# Side-chain replacements in a minibinder against a bacterial FMN-binding protein

The target is a bacterial pyridoxamine 5'-phosphate oxidase Alr4036 family FMN-binding domain-containing protein.

Target sequence: MHENEFYDDLAGALEQSWRLLEEAIDDTTSPVRTPVLISVATDGLAQGRTVVLRGINRQQRQLQIYTDVRSAKVAQLRAQPACTLVAYQPNPMMQLRLGSGAIVNHNNAITHQAWAMMPGPNRCNYLTHPDPGSISVQATDGRPAINAESVPTNDENEIAYSHFAVIVFTINQLEWLYLPRRGHRRARFSWNGVDSLKSDWLIP

Starting binder sequence: GFNLLQMGDPEGKLLVLLVLDAETNEAVAQLAVPKEKIKHKTSKEISDLKNELILAIGDAESVDEVKRLLKAFEKEAVKKN

Modelled complex:
Amino acid sequence: MHENEFYDDLAGALEQSWRLLEEAIDDTTSPVRTPVLISVATDGLAQGRTVVLRGINRQQRQLQIYTDVRSAKVAQLRAQPACTLVAYQPNPMMQLRLGSGAIVNHNNAITHQAWAMMPGPNRCNYLTHPDPGSISVQATDGRPAINAESVPTNDENEIAYSHFAVIVFTINQLEWLYLPRRGHRRARFSWNGVDSLKSDWLIP
Amino acid sequence: GFNLLQMGDPEGKLLVLLVLDAETNEAVAQLAVPKEKIKHKTSKEISDLKNELILAIGDAESVDEVKRLLKAFEKEAVKKN
């Protein structure tokens, strides 16, 4: 999009935000593809980690990531679904802040669809033992003795799939920040229940 | 109704679209288009075609209609002007 389509136009800024997210799904070099997910731990502490955007349903304002069902982020989001995704693009300098509610999917139609599209080598990422985040006496990725071209056996595929989860985030608030030297812009878009979109300029 | 899910291709070579039943979240149709075949279109042009598709499948009454709409999208996306 040209700058004049979003710099002083709320609808343009929202369109730019959706296009950045959609383009990130298809462009492995996009910095928007790897946002930080911020969730609340059981002790109330905010925790963040990078995740990879895998899918978008713009009609439902939903983003998907893939993860291991055994991970801390899954436990956290099941206990407190409210979370934020933050994406930053350095050129042009833009930040998206996505206030969201998360639903973890495991052993259902959504995980089956994602798994069917997943290459065998990528499926091996779900064979780690012990669980992700476990203490290890030595540096290891926790995977069986495999390399980037390895594919799971049929038994390994069943184990890997049993660990596979898809998190669907429904965006209820989107903040768009644009940081050109000539003057910053900040906008907030809020969906409050069914059929309402509130759009506001904010002071940067 | 029906929703559009855009999924990332792990190899980065395909535009992958699934059409989901809005109530069950089951995929009822899919389309994979080589990015090489749509390189002549701008990101805005592809986005506009996707938005038209989103509206059309939202009003669709059958899977057969959805499949026709996906084929029409593919034809327009690969068409050179």
């Amino acid at each position: 999009m040209h700058e004049n389509e979003f710099y002083d136009d709320l609808a343009g800024a929202l369109e730019q935000s959706w296009r950045l997210l959609e383009e990130a799904i298809d462009d492995t070099t996009s910095p928007v593809r790897t946002p930080v997910l911020i969730s609340v731990a059981t002790d109330g502490l905010a925790q963040g980690r990078t995740v990879v955007l895998r899918g978008i349903n713009r009609q439902q304002r939903q983003l998907q990531i893939y993860t291991d069902v055994r991970s801390a982020k899954v436990a956290q989001l099941r206990a407190q679904p409210a979370c934020t995704l933050v994406a930053y693009q350095p050129n042009p300098m833009m930040q998206l802040r996505l206030g969201s509610g998360a639903i973890v999917n495991h052993n259902n139609a959504i995980t089956h669809q994602a798994w069917a599209m997943m290459p065998g080598p990528n499926r091996c990422n779900y064979l780690t033992h012990p669980d992700p985040g476990s203490i290890s006496v030595q540096a290891t990725d926790g995977r069986p003795a495999i390399n980037a071209e390895s594919v799971p056996t049929n038994d390994e595929n069943e184990i890997a799939y049993s660990h596979f989860a898809v998190i669907v985030f429904t965006i209820n608030q989107l903040e768009w920040l644009y940081l050109p030297r000539r003057g910053h812009r900040r906008a907030r878009f809020s969906w409050n229940g069914v059929d309402s979109l509130k759009s506001d300029w904010l002071i940067p | 109704g029906f929703n559009l899910l855009q999924m990332g291709d792990p190899e980065g070579k395909l535009l992958v679209l699934l059409v989901l039943d809005a109530e069950t979240n089951e995929a009822v149709a899919q389309l994979a288009v080589p990015k090489e075949k749509i390189k002549h279109k701008t990101s805005k042009e592809i986005s506009d075609l996707k938005n038209e598709l989103i509206l059309a499948i939202g009003d669709a009454e059958s899977v057969d209609e959805v499949k026709r709409l996906l084929k029409a999208f593919e034809k327009e996306a690969v068409k050179k002007n």

All structures and changes in binding described here are computed predictions, and none has been measured.

1. Binder N51, in the first helix, only grazes target E15 and R58. What does N51W do? Predicted binding stays about the same, and the starting design is kept. The tryptophan rests against target R58 and binder S47 gains a hydrogen bond to target E22, but binder D48 sits near the similarly charged target E15. These effects may offset one another.

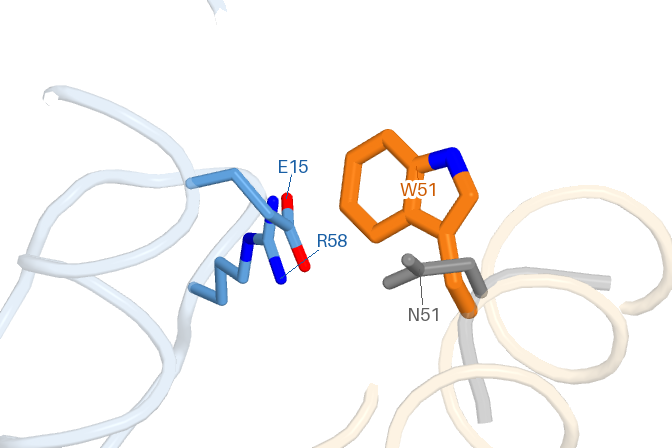
N51W beside target E15 and R58, with the old side chain in gray, the new one in orange and target residues in blue. Here and below, any dashes link polar atoms that lie close in one sampled model; the discussion ignores those that don't recur across predictions.

2. In the binder's first strand, L4 makes a backbone hydrogen bond to target Q59. How does L4Y fare? This candidate is predicted to bind more weakly than the starting design and is dropped. The backbone bond now goes to target N57, and binder N3 gains a hydrogen bond to target Q60. The bulkier ring may shift this end of the strand into a less favorable position.

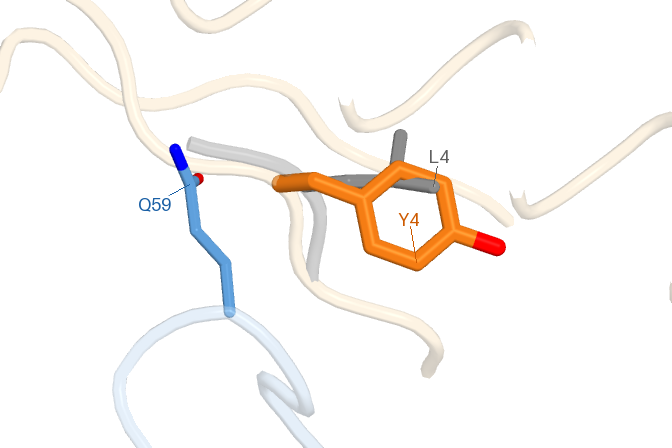
L4Y shown with target Q59.

3. Next along that strand, binder L5 lies against target G55, I56 and Q64. What follows from L5W? The replacement is predicted to improve binding, and this candidate becomes the best design so far. W5 keeps those partners and also reaches target N57, Q62, L63 and V168. Binder M7 gains contact with target G55 and Q64, and binder L18 with target Q113, while binder N3, V16 and N25 lose interactions. The broad indole ring probably covers the target's strands more fully than leucine can, helped by the lack of a side chain at G55.

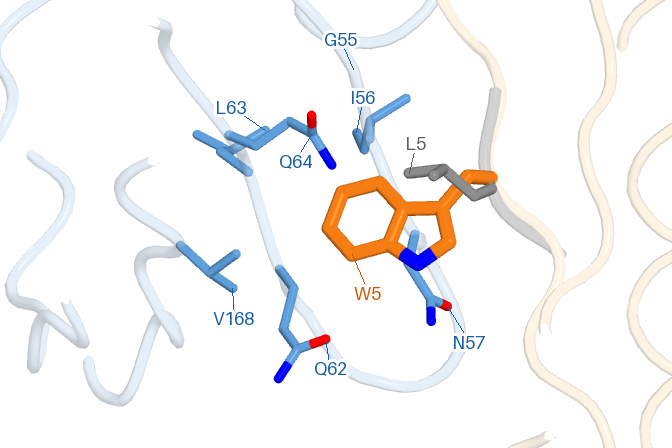
L5W among target G55, I56, N57, Q62, L63, Q64 and V168.

4. Binder K35, in a loop, leans on target D26 and hydrogen-bonds to its backbone. Does K35H change anything? Predicted binding is level with the best design so far, so lysine stays. Histidine still touches D26 but lacks the hydrogen bond, which suggests that this bond contributes little.

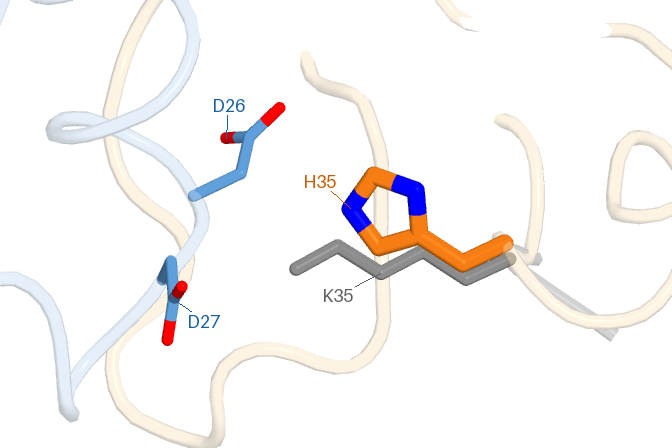
K35H near target D26 and D27.

5. From the first helix, binder K44 makes only glancing contact with target E5 and R19. What happens with K44A? There is no clear change in predicted binding, and the replacement is not kept. Alanine just brushes R19, which now forms a salt bridge with binder D48. Removing a positive charge may ease that pairing, though with no evident net benefit.

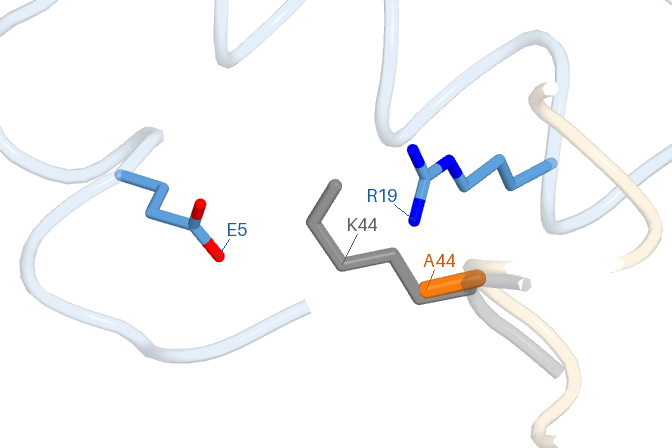
K44A with target E5 and R19.

6. Binder L18, in the second strand, touches target Q113. How does L18V compare? The candidate is predicted to bind about as well as the best design so far, and leucine remains. Valine still reaches Q113, so a shorter nonpolar side chain seems sufficient here.

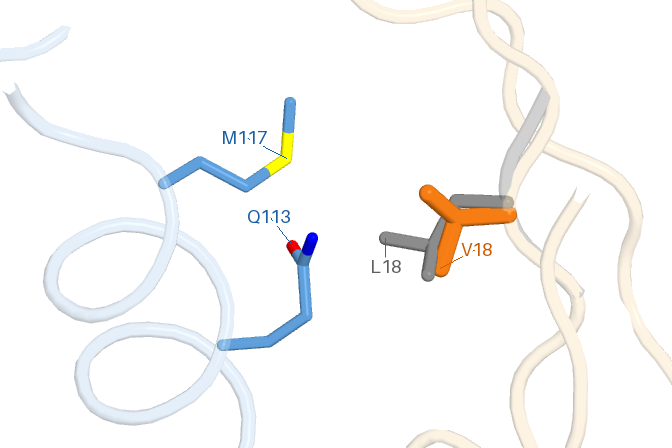
L18V alongside target Q113 and M117.

7. Binder N25 sits in a loop against I110, on a target helix. What is the effect of N25I? It is predicted to impair binding and is set aside. Isoleucine keeps the I110 contact and adds a backbone hydrogen bond to target Q113, but binder L18 loses its contact with Q113. A branched side chain may suit the loop's shape less well than asparagine, even beside a nonpolar partner.

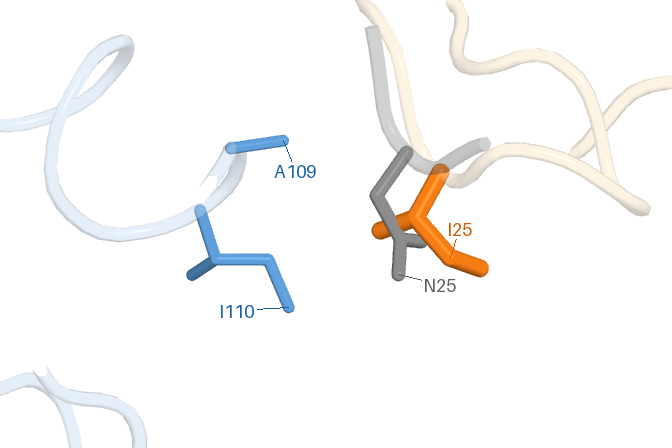
N25I next to target A109 and I110.

8. Binder K35 contacts target D26 and donates a hydrogen bond to its backbone. What does K35L do in this loop? Predicted binding is essentially unchanged, and K35 is retained. Leucine has no charge, cannot make that bond and scarcely reaches D26. Together with the histidine result, this implies that the interface depends little on position 35.

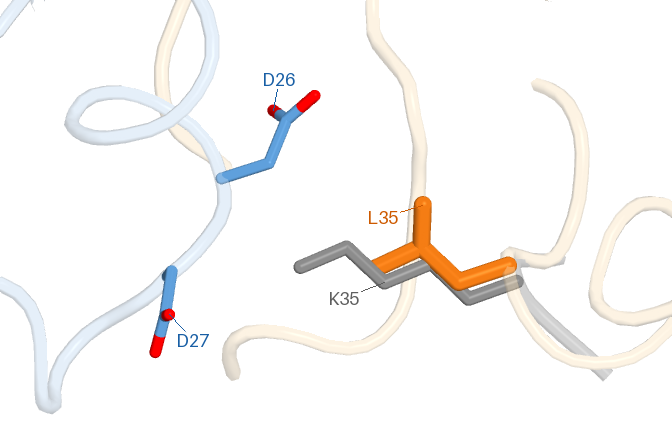
K35L near target D26 and D27.

9. Binder I54, in the first helix, presses against target R58 and Q59. How does I54G turn out? The candidate is predicted to bind more tightly and becomes the best design so far, carrying both W5 and G54. Glycine hardly meets Q59, but further along the helix binder S43 gains hydrogen bonds to target R19 and E23, and binder K44 settles against R19. Glycine usually destabilizes a helix, yet removing bulk here may let this one sit better on the target.

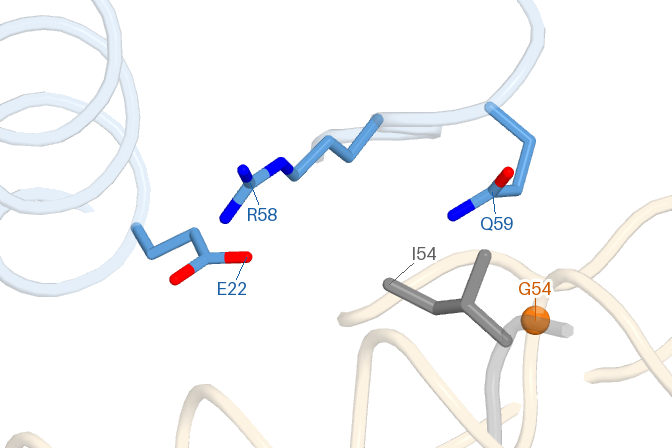
I54G with target E22, R58 and Q59.

10. Binder K44 now rests on R19, in a target helix. What comes of reversing its charge with K44D? Predicted binding holds steady, and the replacement is not carried forward. D44 stays against R19, forms a salt bridge with it and hydrogen-bonds to the backbone of target M1. Binder D48 also pairs with R19, while binder S43 loses its bond to that arginine. Trading polar partners, with the cost of stripping water from charges, may leave little net gain.

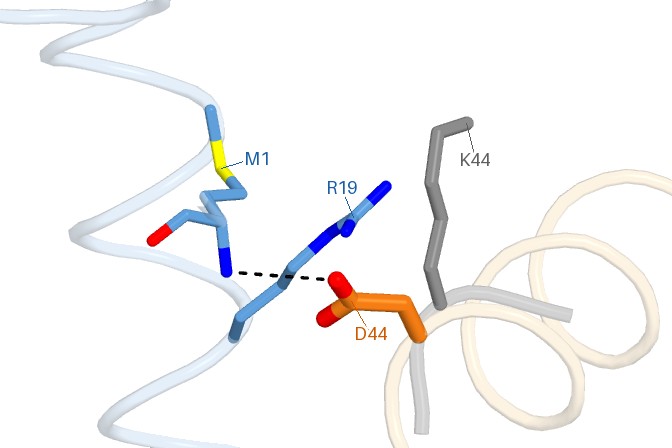
K44D beside target M1 and R19.

11. Binder Q6, in the first strand, touches target I25 and I56, hydrogen-bonds to target D26 and the backbone of target E22, and pairs backbone to backbone with I56. Where does Q6R leave the design? It is predicted to bind about equally well, so glutamine stays. Arginine keeps the bonds to E22 and I56, lies along E22 and forms a salt bridge with D26. Packing against I25 and I56 is lost, as are the contacts of binder W5 with target V168 and binder M7 with target G55. The charge pair may only make up for the poorer fit.

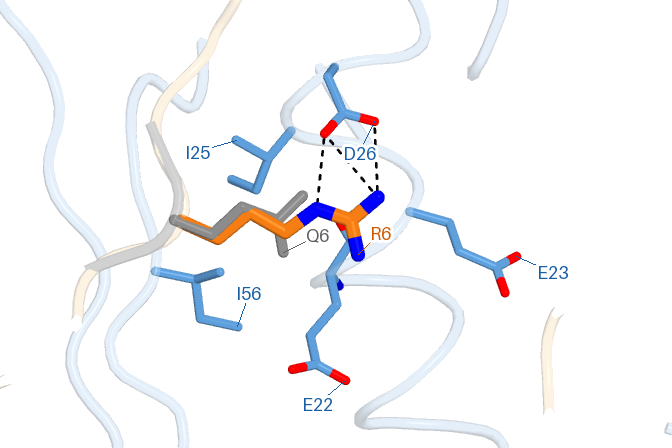
Q6R among target E22, E23, I25, D26 and I56.

12. In the first helix, binder K44 lies against target R19. Does K44M make a difference? Binding is predicted to be much the same, and lysine is kept. Methionine rests on R19 as lysine does. Since alanine and aspartate are also tolerated, neither length nor charge appears decisive here.

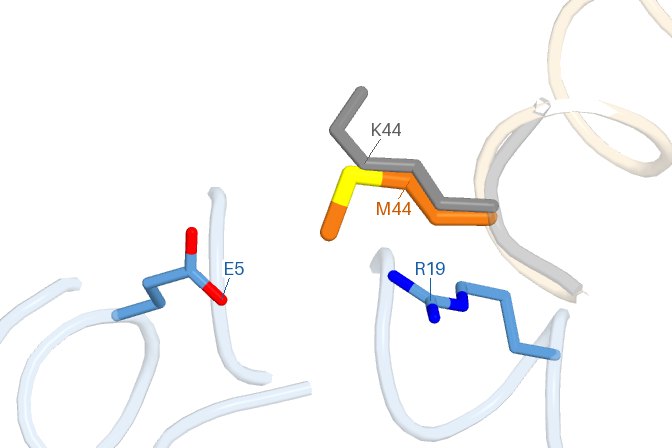
K44M with target E5 and R19.

13. Binder K35 still touches target D26 and bonds to its backbone. How does the loop replacement K35H behave now that G54 is present? Again predicted binding hardly moves, and the best design so far stands. Histidine keeps the contact without the hydrogen bond, so the change in the helix does not seem to make that bond more important.

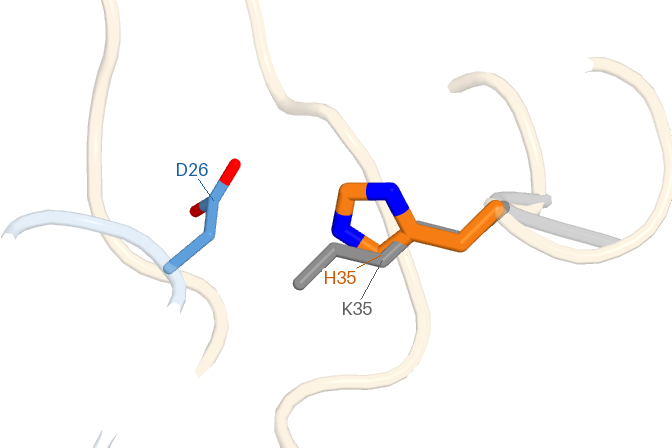
K35H beside target D26.

14. Binder L14, in the second strand, has only marginal contact with target D26. What does L14F bring? The candidate is predicted to bind neither better nor worse, and L14 remains. Phenylalanine also only skims D26, probably because this position is too far from the target for a larger ring to help.

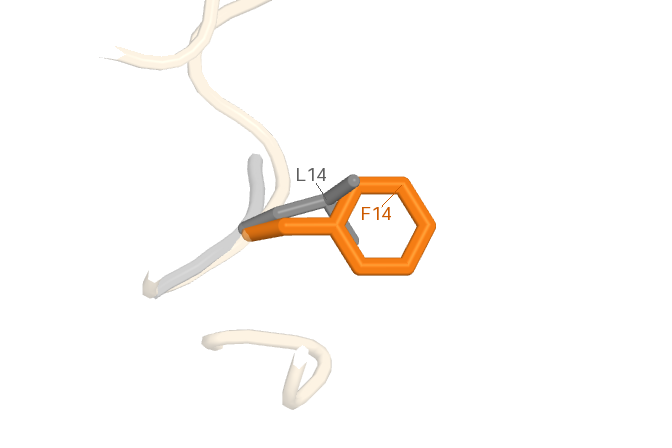
L14F, with no target residue close enough to be drawn.

15. From the first strand, binder W5 spreads over target G55, I56, N57, Q62, L63, Q64 and V168. What is the result of W5S? This candidate is predicted to bind worse than the best design so far, so tryptophan stays. Serine retains just a faint touch on I56 and N57. As leucine also trails tryptophan, the likely need here is a large side chain that covers the patch.

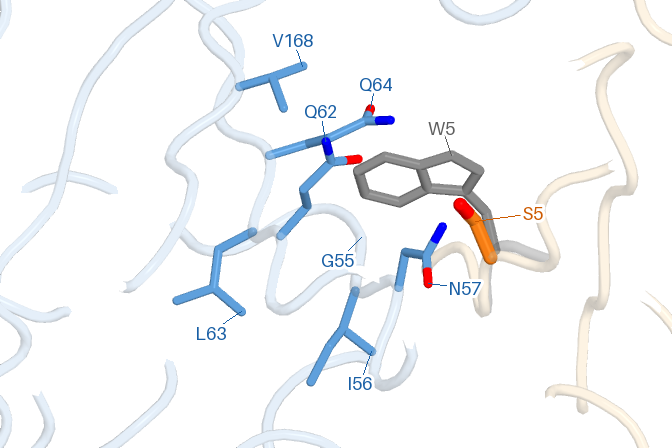
W5S among target G55, I56, N57, Q62, L63, Q64 and V168.

16. Binder K50, in the first helix, just brushes target E22. How does K50V fare? Predicted binding is about unchanged, and the replacement is left out. Valine makes no lasting contact with the target, binder Q6 loses touch with target I25, and binder S43 loses its hydrogen bond to target R19. These interactions seem to be dispensable.

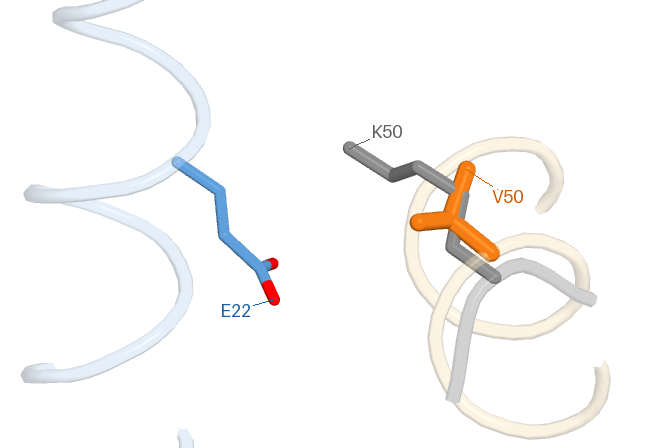
K50V shown with target E22.

The best design overall is candidate 9, which combines L5W and I54G and is predicted to bind far more tightly than the starting design.

Final binder sequence: GFNLWQMGDPEGKLLVLLVLDAETNEAVAQLAVPKEKIKHKTSKEISDLKNELGLAIGDAESVDEVKRLLKAFEKEAVKKN

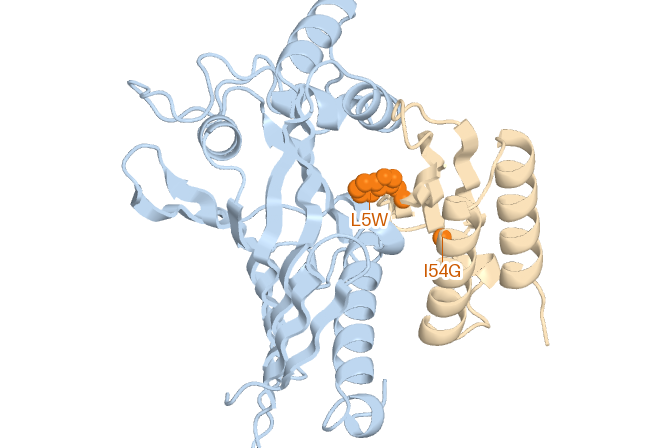
The whole final complex, with the target in pale blue, the binder in pale orange and the replacements L5W and I54G marked by orange spheres.

The predictions favor a binder anchored by its first strand, in an interface that is modelled with confidence. Binder position 5 does best with a broad aromatic side chain, tryptophan among those tried, lying across target G55 to N57, Q62 to Q64 and V168. Beside it, binder Q6 and G8 pair their backbones with target I56 and R54, and binder M7 touches target G55, Q64 and M117, although positions 7 and 8 are untested. Position 6 accepts a long hydrogen-bond donor, glutamine or arginine, that reaches target E22 and D26.

In the binder's first helix, the predictions favor glycine over isoleucine at position 54, opposite target R58 and Q59. With that bulk gone, the small polar binder residues S43 and S47 engage the target helix bearing R19, E22 and E23, while binder N51 and L55 meet target Q59. Elsewhere, leucine or valine serves at binder position 18 against target Q113.

The choices to avoid in the binder, as predicted, are serine at position 5, tyrosine at 4 and isoleucine at 25 or 54. The replacements tried at positions 14, 35, 44, 50 and 51 make little difference, and added salt bridges to target R19 or D26 bring no clear gain in predicted binding.